Nanobody mutations against 4,5-DOPA dioxygenase extradiol

Target sequence: MTPLVKDIIMSSTRMPALFLGHGSPMNVLEDNLYTRSWQKLGMTLPRPQAIVVVSAHWFTRGTGVTAMETPPTIHDFGGFPQALYDTHYPAPGSPALAQRLVELLAPIPVTLDKEAWGFDHGSWGVLIKMYPDADIPMVQLSIDSSKPAAWHFEMGRKLAALRDEGIMLVASGNVVHNLRTVKWHGDSSPYPWATSFNEYVKANLTWQGPVEQHPLVNYLDHEGGTLSNPTPEHYLPLLYVLGAWDGQEPITIPVEGIEMGSLSMLSVQIG

Starting nanobody, numbered sequentially along the chain: DVQLVESGGGLVQPGGSLRLSCAASESFFSAYTMAWYRQGPGEQRELVAVIYEYGNTRYADSVKGRFTISRDNAKNMVYLLMSNLRPEDTAVYYCNRYSSGPWGQGTQVTVSS

Here is the predicted structure of the unmutated complex.
């Protein structure tokens, strides 16, 4: 066995990156197709040393990262059962990882948040199923509302290095998220535009080329794009994960479905 | 151009009330978490109240039970109803999206004993 062949076979392993369609906060209290998929991911994927979360619900001007030792559980929803407000996810923070992100993302200004945010339900709502012991250090990175989709894809490219450092990227959103059209009762079948846009996302996950030509960067060019995402915050997390793809790793879909007509639970795994 | 314009401050006696307003000329306002901050004389700016995009709220301990934050997404407005005001509430009050960004000029609240 030659050293070169052995070195090739024993090449480094990267942590996977995940985009999870988090859906309703009610999933925290439920046992369903999606929560079982999240549990399976936690049981089968390599266990990370730490997690960077990009959640739809931390939508800011400028880029922030949580930097406190014990980030609070944020109940950033209203009109749900008390059991959800009683739920806590006491995972430790990581000031060291937050500082690593400041350095990694330089010269992009990154604000260290020591007091204001924490883990919103887009984050803890999925992670409580993946890692119920809440024992993996985590930080949240905010979505800069002032930047175009291409910029968020490029952020994913910068974050990719963390995958070689034992850090899992977890993005949380919904590629179709239109709460004005949600079918709260009765027929919950997907709208045709929601299905069409969801299929457009799936068809283009493995696209490669210049970022400004990427179909998923240009998602608003699709006829269902604006209806599926009247505001961008639930879609943009996907681009952080796609940007972290090396172009050769498998891309898989652990679970999918469209709930209540206009809420896509599509999840994407890289690596 | 994003602008946040605070108003509603003024001079009030202890025990009085004021309602602060914040007008935002911001796209995607309904997706933001909004907050009120204050800065007293010689002090650092501190968080006072937070309202999340779906309406849940959080308060600094010093103002719990006296202040109420609310929002009107149709008008792109955030409000702070301040009741039972105390001299230590004297400050310039600012609204903002969470995280860094340009601050407005704020609105002065003076509680004179």
């Amino acid at each position: 066995m030659t050293p070169l062949v052995k070195d090739i076979i024993m090449s480094s392993t990267r942590m996977p990156a995940l985009f999870l369609g988090h859906g309703s906060p009610m999933n925290v209290l439920e046992d369903n197709l999606y929560t079982r998929s999240w549990q399976k991911l936690g049981m089968t994927l390599p266990r990370p040393q730490a997690i960077v979360v990009v959640s739809a619900h931390w939508f800011t001007r400028g880029t922030g990262v949580t930097a406190m030792e014990t980030p609070p559980t944020i109940h950033d929803f209203g009109g749900f059962p008390q059991a959800l407000y009683d739920t806590h996810y006491p995972a430790p923070g990581s000031p060291a990882l937050a500082q690593r992100l400041v350095e990694l993302l330089a010269p992009i200004p990154v604000t260290l948040d020591k007091e204001a945010w924490g883990f919103d339900h887009g984050s803890w709502g999925v992670l409580i199923k993946m890692y119920p012991d809440a024992d993996i250090p985590m930080v949240q990175l905010s979505i800069d509302s002032s930047k175009p989709a291409a910029w968020h894809f490029e952020m994913g490219r910068k974050l990719a290095a963390l995958r070689d450092e034992g850090i899992m990227l977890v993005a949380s959103g919904n590629v179709v998220h239109n709460l004005r059209t949600v079918k709260w009762h009765g027929d919950s079948s997907p709208y045709p535009w929601a299905t069409s846009f969801n299929e457009y996302v799936k068809a283009n996950l493995t696209w490669q080329g210049p970022v400004e030509q990427h179909p998923l960067v240009n998602y608003l060019d699709h006829e269902g794009g604006t209806l599926s995402n009247p505001t961008p915050e639930h879609y943009l997390p996907l681009l952080y994960v796609l940007g972290a793809w090396d172009g050769q790793e498998p891309i898989t879909i652990p679970v999918e479905g469209i709930e209540m007509g206009s809420l896509s639970m599509l999840s994407v795994q890289i690596g | 151009d994003v602008q946040l314009v605070e108003s509603g401050g003024g001079l009030v006696q202890p025990g009085g009330s004021l309602r602060l307003s914040c007008a935002a000329s911001e796209s995607f306002f309904s997706a933001y978490t909004m907050a009120w901050y204050r800065q007293g004389p010689g002090e650092q700016r501190e968080l006072v109240a937070v309202i999340y995009e779906y309406g849940n709220t959080r308060y600094a301990d010093s103002v719990k039970g006296r202040f109420t934050i609310s929002r009107d997404n149709a008008k792109n407005m955030v409000y702070l109803l301040m009741s039972n005001l105390r001299p230590e509430d004297t400050a310039v009050y600012y609204c903002n999206r969470y995280s860094s960004g340009p601050w407005g000029q704020g609105t002065q609240v003076t509680v004179s004993s």

All structures and binding effects here are predicted by computation, not measured.

Trial 1. The binder's A31, in CDR1, has no assignable contacts because the starting design has no reliable pose. Would you expect A31S to destabilise the complex?

Result: Yes, the complex is predicted to be less stable. The serine variant also lacks a dependable pose, so contacts cannot explain the loss. A31 stays.

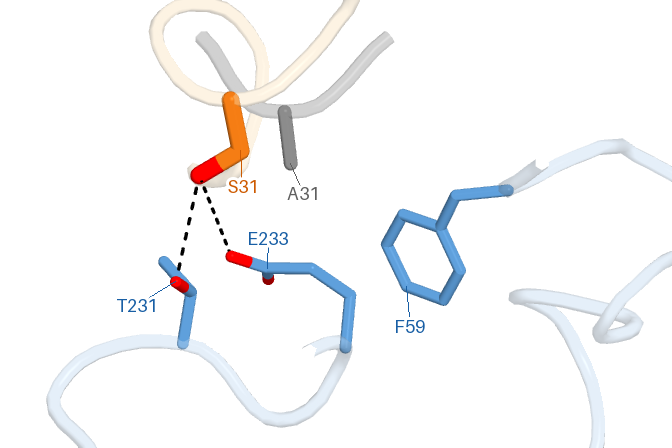
A31S near target F59, T231 and E233, with the old side chain gray, the new one orange and target residues blue. Throughout, dashed lines are the polar contacts of just the one model drawn; the description keeps to bonds found in a majority of the models.

Trial 2. The binder's R97, in CDR3, likewise has no known partner. Is this binder improved by R97Q?

Result: It appears so, with a large predicted gain. A credible pose emerges, with Q97 resting against target R61. Arginine would probably be repelled by that positive side chain, whereas glutamine is neutral yet still polar. This becomes the best design so far.

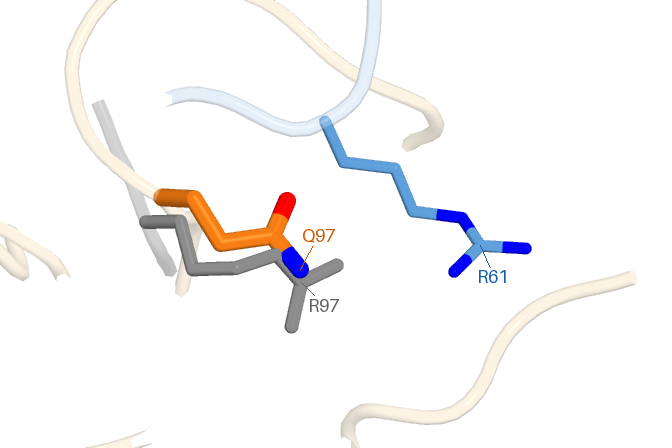
R97Q beside target R61.

Trial 3. The binder's P102, at the end of CDR3, makes no consistent contact with the target. Is P102G harmful or helpful to the complex?

Result: Harmful, in the prediction. Glycine finds no partner either, and binder N56 gains a hydrogen bond to the backbone of target F77, so contacts do not account for the decline. Proline's rigidity may help hold the loop in shape. P102 stays.

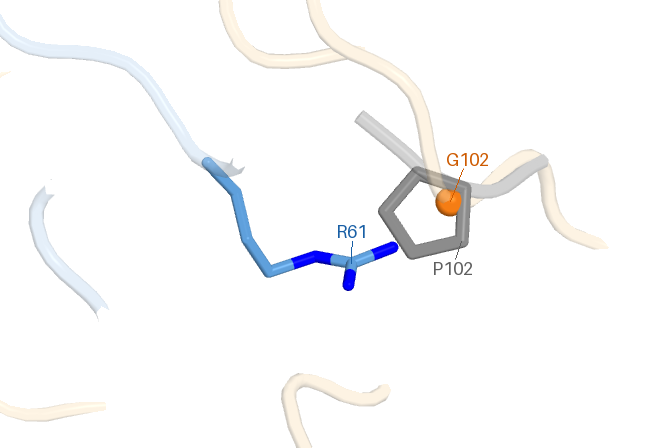
P102G, shown with target R61.

Trial 4. In CDR1, binder Y32 lies against target F59, T60 and S145 and hydrogen-bonds to S145. In CDR2, binder N56 hydrogen-bonds to the backbone of target H75. Do Y32I and N56G together make the binder bind better?

Result: Yes, predicted binding goes up. I32 only grazes target F59 and S145, and G56 brushes F77 and G78, but binder Y54 gains a hydrogen bond to target H177. Smaller residues may let the loops settle more comfortably, though neither mutation can be credited alone. Both are carried forward.

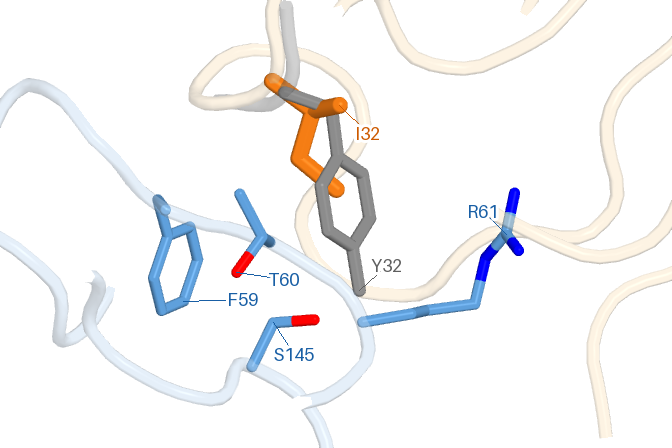
Y32I among target F59, T60, R61 and S145.

Trial 5. In CDR2, binder Y52 sits against target I74, D76 and W117, while binder R58 has no lasting contact. Would you keep or drop a variant with Y52D and R58L?

Result: Drop it; predicted binding suffers badly, and the pose becomes unreliable. Aspartate removes an aromatic ring from a partly hydrophobic patch and brings negative charge near target D76. That is a plausible cause, although R58L may contribute.

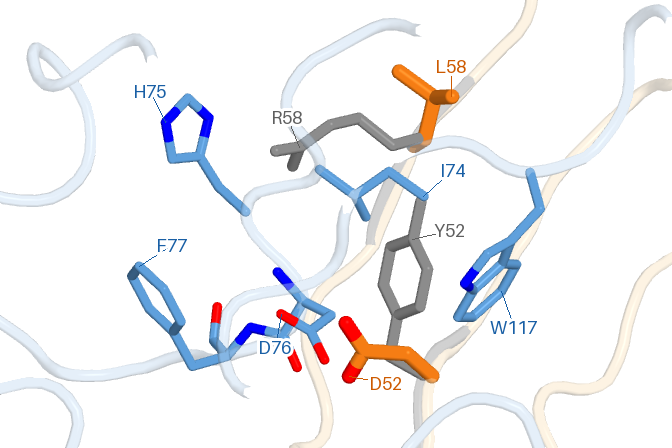
Y52D and R58L laid onto the earlier design's pose, with target I74, H75, D76, F77 and W117.

Trial 6. Binder R58 still has no regular partner in the best design so far. Would you expect R58S to destabilise the complex?

Result: No, predicted stability stays about the same. Serine does not engage the target either. Binder E53 trades an unfavorable closeness to target D76 for one to the equally negative E233. This tolerance points toward Y52D as the main problem in trial 5, though serine is not leucine. R58 is retained.

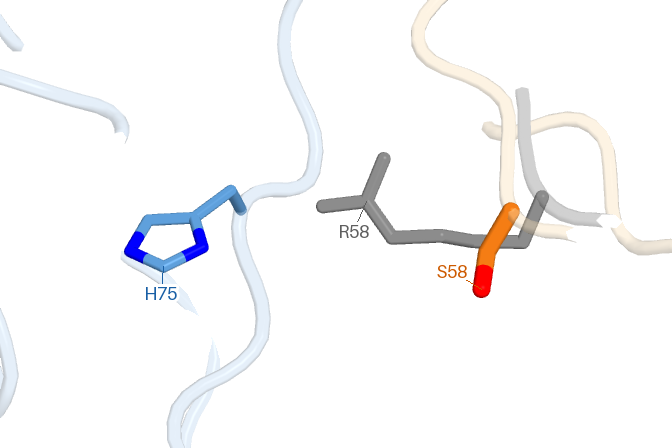
R58S, shown with target H75.

Trial 7. In CDR3, binder Y98 leans on target A116 and W117 and hydrogen-bonds to the A116 backbone, while binder S99 has no persistent contact. Is this binder improved by Y98L and S99I?

Result: It appears so; computed binding improves. L98 gives up the hydrogen bond but keeps both packing partners, and I99 now nestles against target W58 and T60. Added hydrophobic contact probably outweighs the lost bond, though the mutations are not tested separately here. Both join the best design so far.

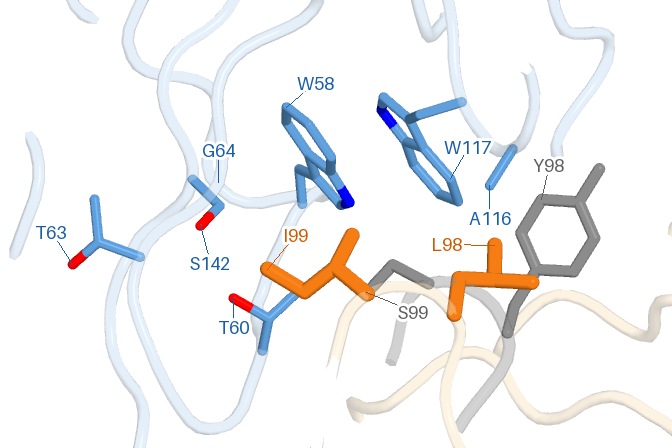
S99I and Y98L among target W58, T60, T63, G64, A116, W117 and S142.

Trial 8. Binder F28, in CDR1, rests on target F59, T231 and P232. Is F28Y harmful or helpful to the complex?

Result: Neither; the prediction is roughly neutral. Tyrosine meets the same residues, and its hydroxyl adds no hydrogen bond to the target. The ring common to both side chains seems to do the work. F28 stays.

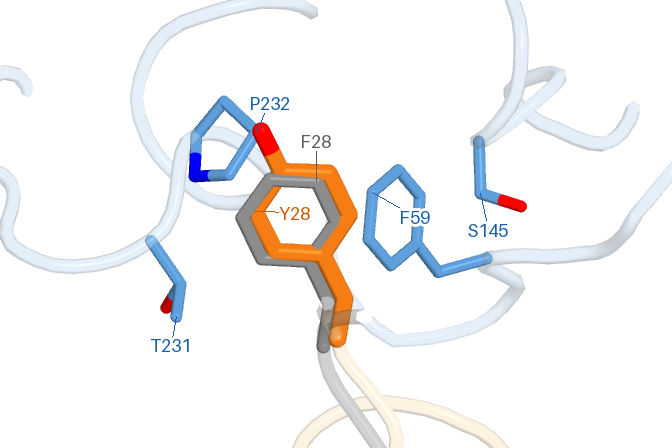
F28Y with target F59, S145, T231 and P232.

Trial 9. In the best design so far, binder R58 now hydrogen-bonds to the backbone of target A116, and binder L98 contacts target A116 and W117. Do R58Y and L98Y make the binder bind better?

Result: No, it is predicted to bind far worse. Y58 lies against A116 without the hydrogen bond. Y98 bonds to target D113 and still touches A116, but leaves W117, and binder Q97 loses a hydrogen bond to the backbone of target R61. Two large rings beside A116 may crowd each other and displace CDR3. Earlier designs accommodate Y98, so the combination may matter. Neither mutation is kept.

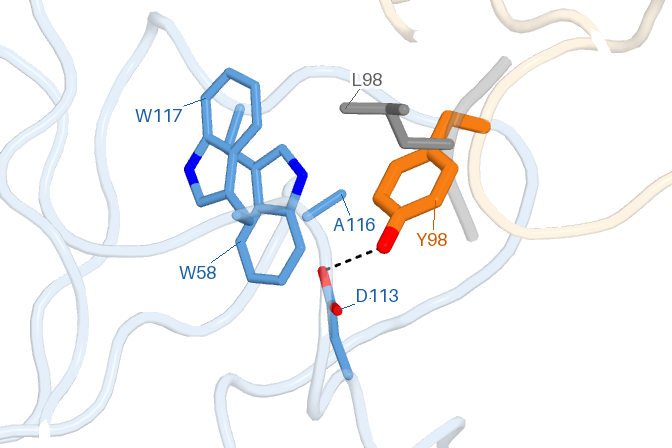
L98Y near target W58, D113, A116 and W117.

Trial 10. Binder A31 now touches target F59 and E233, and binder L98 sits on target A116 and W117. Would you keep or drop a variant with A31N and L98G?

Result: Drop it; predicted binding falls sharply. N31 keeps alanine's partners and adds target T231, but G98 leaves A116 and W117 and only skims T60 and R61. Binder Q97 loses its bond to the R61 backbone, and binder I99 slips off T60. New contacts from binder L47 to target E115 and A116, and from binder R58 to the E115 backbone, do not compensate. Losing leucine probably unseats CDR3, though A31N may share the blame.

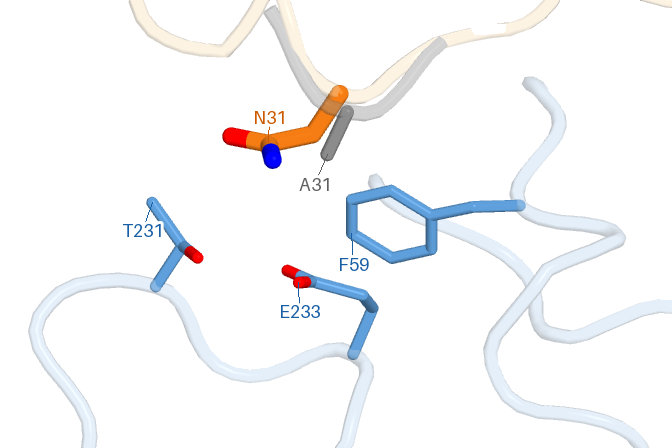
A31N with target F59, T231 and E233.

Trial 11. Binder Y52 covers target I74, D76 and W117, and binder G56 lightly touches target H75, F77 and G78. Would you expect Y52S and G56L to destabilise the complex?

Result: Yes, the predicted destabilisation is large, and no trustworthy pose remains. Serine is probably too small to replace the ring, while leucine adds bulk where the chains pass close together. Either could be responsible, and both are discarded.

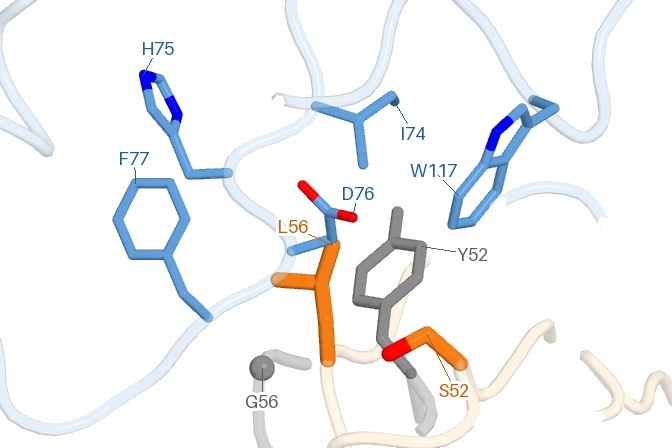
Y52S and G56L with target I74, H75, D76, F77 and W117.

Trial 12. Binder Q97 contacts target T60 and R61 and hydrogen-bonds to the R61 backbone, while binder G56 skirts target H75, F77 and G78. Is this binder improved by G56L and Q97G?

Result: It appears not; predicted binding worsens greatly, again without a reliable pose. Glycine at 97 avoids arginine's charge but has no side chain to engage R61. G56L appears in both this trial and trial 11, which makes it suspect, but each time a well-connected residue is also removed. Neither mutation is carried forward.

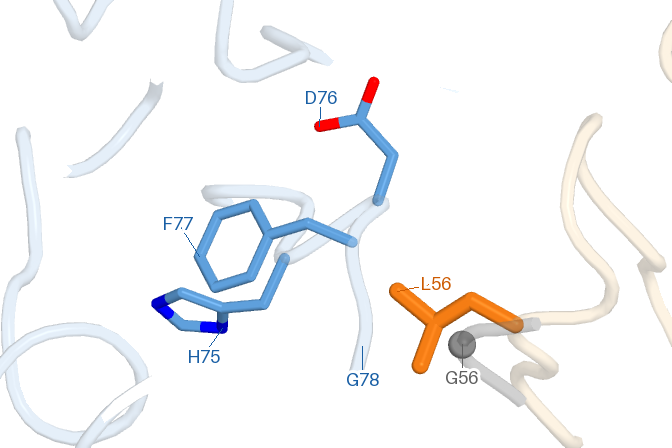
G56L near target H75, D76, F77 and G78.

Trial 13. Binder E53, in CDR2, hydrogen-bonds to target H57. Is E53P harmful or helpful to the complex?

Result: Helpful, according to the prediction. Proline makes no consistent contact itself, but binder Y54 gains a hydrogen bond to target E233, and binder G55 forms a backbone-to-backbone hydrogen bond with target F77. Proline may fix the loop in a useful shape, and it removes a negative charge from the neighborhood of target D76 and E233. E53P enters the best design so far.

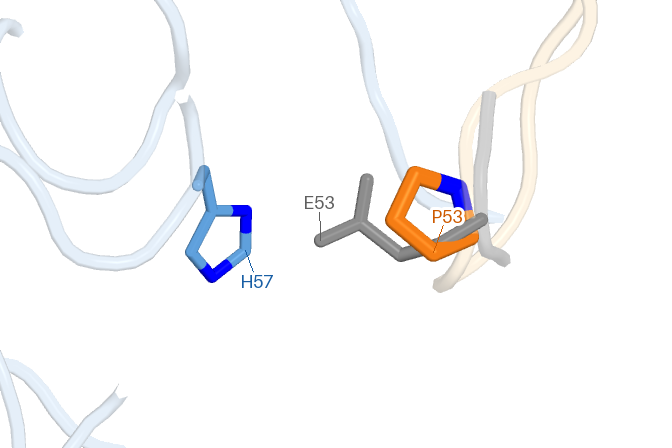
E53P beside target H57.

Trial 14. Binder I99 now lies against target T60 and D113. Does I99V make the binder bind better?

Result: No, it is predicted to bind worse. V99 touches target W58, T60, G64 and T111 and leaves D113. These contacts do not clearly explain the loss, though a side chain one carbon smaller may fill the space less snugly. I99 stays.

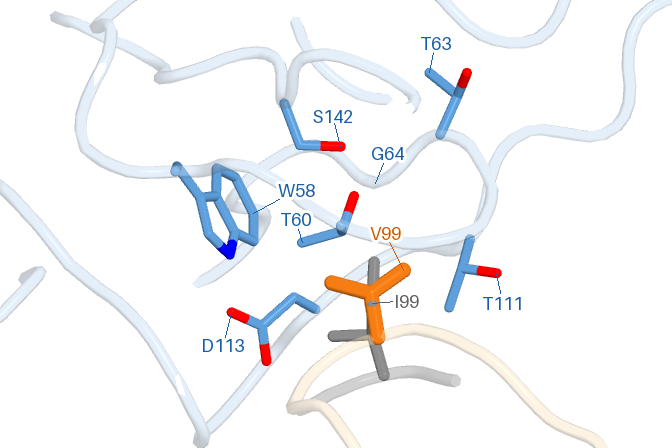
I99V among target W58, T60, T63, G64, T111, D113 and S142.

Trial 15. Binder T33, in CDR1, touches target W117. Binder Y54, in CDR2, fits against target H57, H177, L179 and H234 and hydrogen-bonds to E233. Would you keep or drop a variant with T33R and Y54S?

Result: Drop it; the predicted loss is large. R33 still meets W117, but S54 abandons tyrosine's partners and bonds to the backbone of target D76 and F77. Binder G55 and Q97 lose their bonds to the target backbone, and binder L98 leaves W117, although I99 gains contact with target T111. Emptying the histidine-rich site is a likely cause, but the long arginine could also be pushing CDR3 aside.

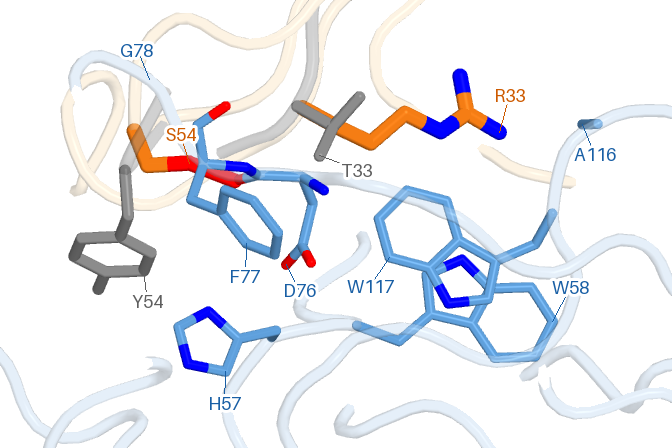
Y54S and T33R with target H57, W58, D76, F77, G78, A116 and W117.

Trial 16. Binder I32 rests on target F59, and binder Y54 occupies the site lined by target H57, H177, L179 and H234, bonding to E233. Would you expect I32V and Y54W to destabilise the complex?

Result: Yes, the complex is predicted to be less stable. V32 keeps its contact with F59. W54 touches H57, E233 and H234, but loses H177, L179 and the hydrogen bond. Tryptophan's broader ring probably fits less well and lacks tyrosine's hydroxyl, although I32V may contribute. Neither is kept.

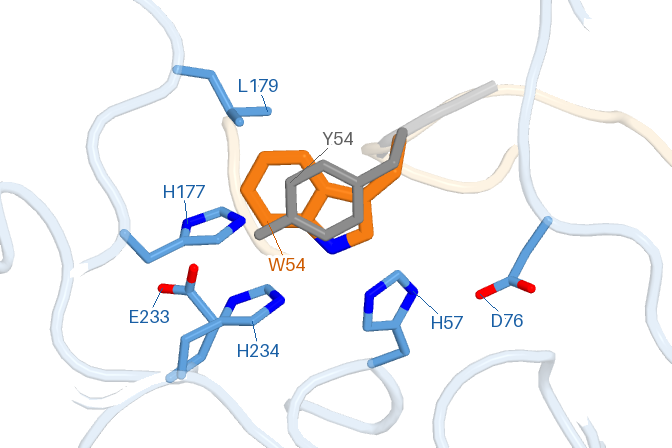
Y54W with target H57, D76, H177, L179, E233 and H234.

The best design overall comes from trial 13 and carries Y32I, E53P, N56G, R97Q, Y98L and S99I. It is predicted to bind far better than the starting nanobody, with a confidently modelled interface.

Final sequence: DVQLVESGGGLVQPGGSLRLSCAASESFFSAITMAWYRQGPGEQRELVAVIYPYGGTRYADSVKGRFTISRDNAKNMVYLLMSNLRPEDTAVYYCNQLISGPWGQGTQVTVSS

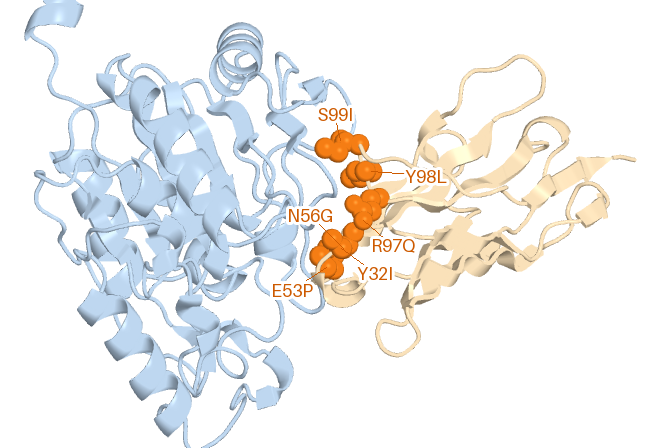
The final complex, with the target pale blue, the binder pale orange and side chains that differ from the start as orange spheres.

The predictions favor a binder that engages this target through all three CDRs. In CDR3, they favor neutral, polar glutamine at 97, which joins binder S100 in hydrogen-bonding to the backbone of target R61. Hydrophobic residues follow: leucine at 98 for target A116 and W117, and isoleucine rather than valine at 99 for target T60 and D113. Proline at 102 appears to support the loop.

In CDR2, they favor tyrosine at 52 against target I74, D76 and W117, and tyrosine at 54 among the target's histidines, bonded to E233. Proline at 53 and glycine at 56 accompany a close approach of binder G55 to the target F77 backbone. Binder R58 bonds to the target A116 backbone, although it is replaceable by serine before that bond appears. In CDR1, phenylalanine or tyrosine at 28 works with A31 and I32 to cover target F59, while T33 meets target W117.

The predictions disfavor arginine at 97 beside target R61 and glutamate at 53 near the target's acidic residues. More tentatively, since these changes come in pairs, they argue against small residues at 52, 54, 97 or 98, tryptophan at 54, leucine at 56, and tyrosines at both 58 and 98.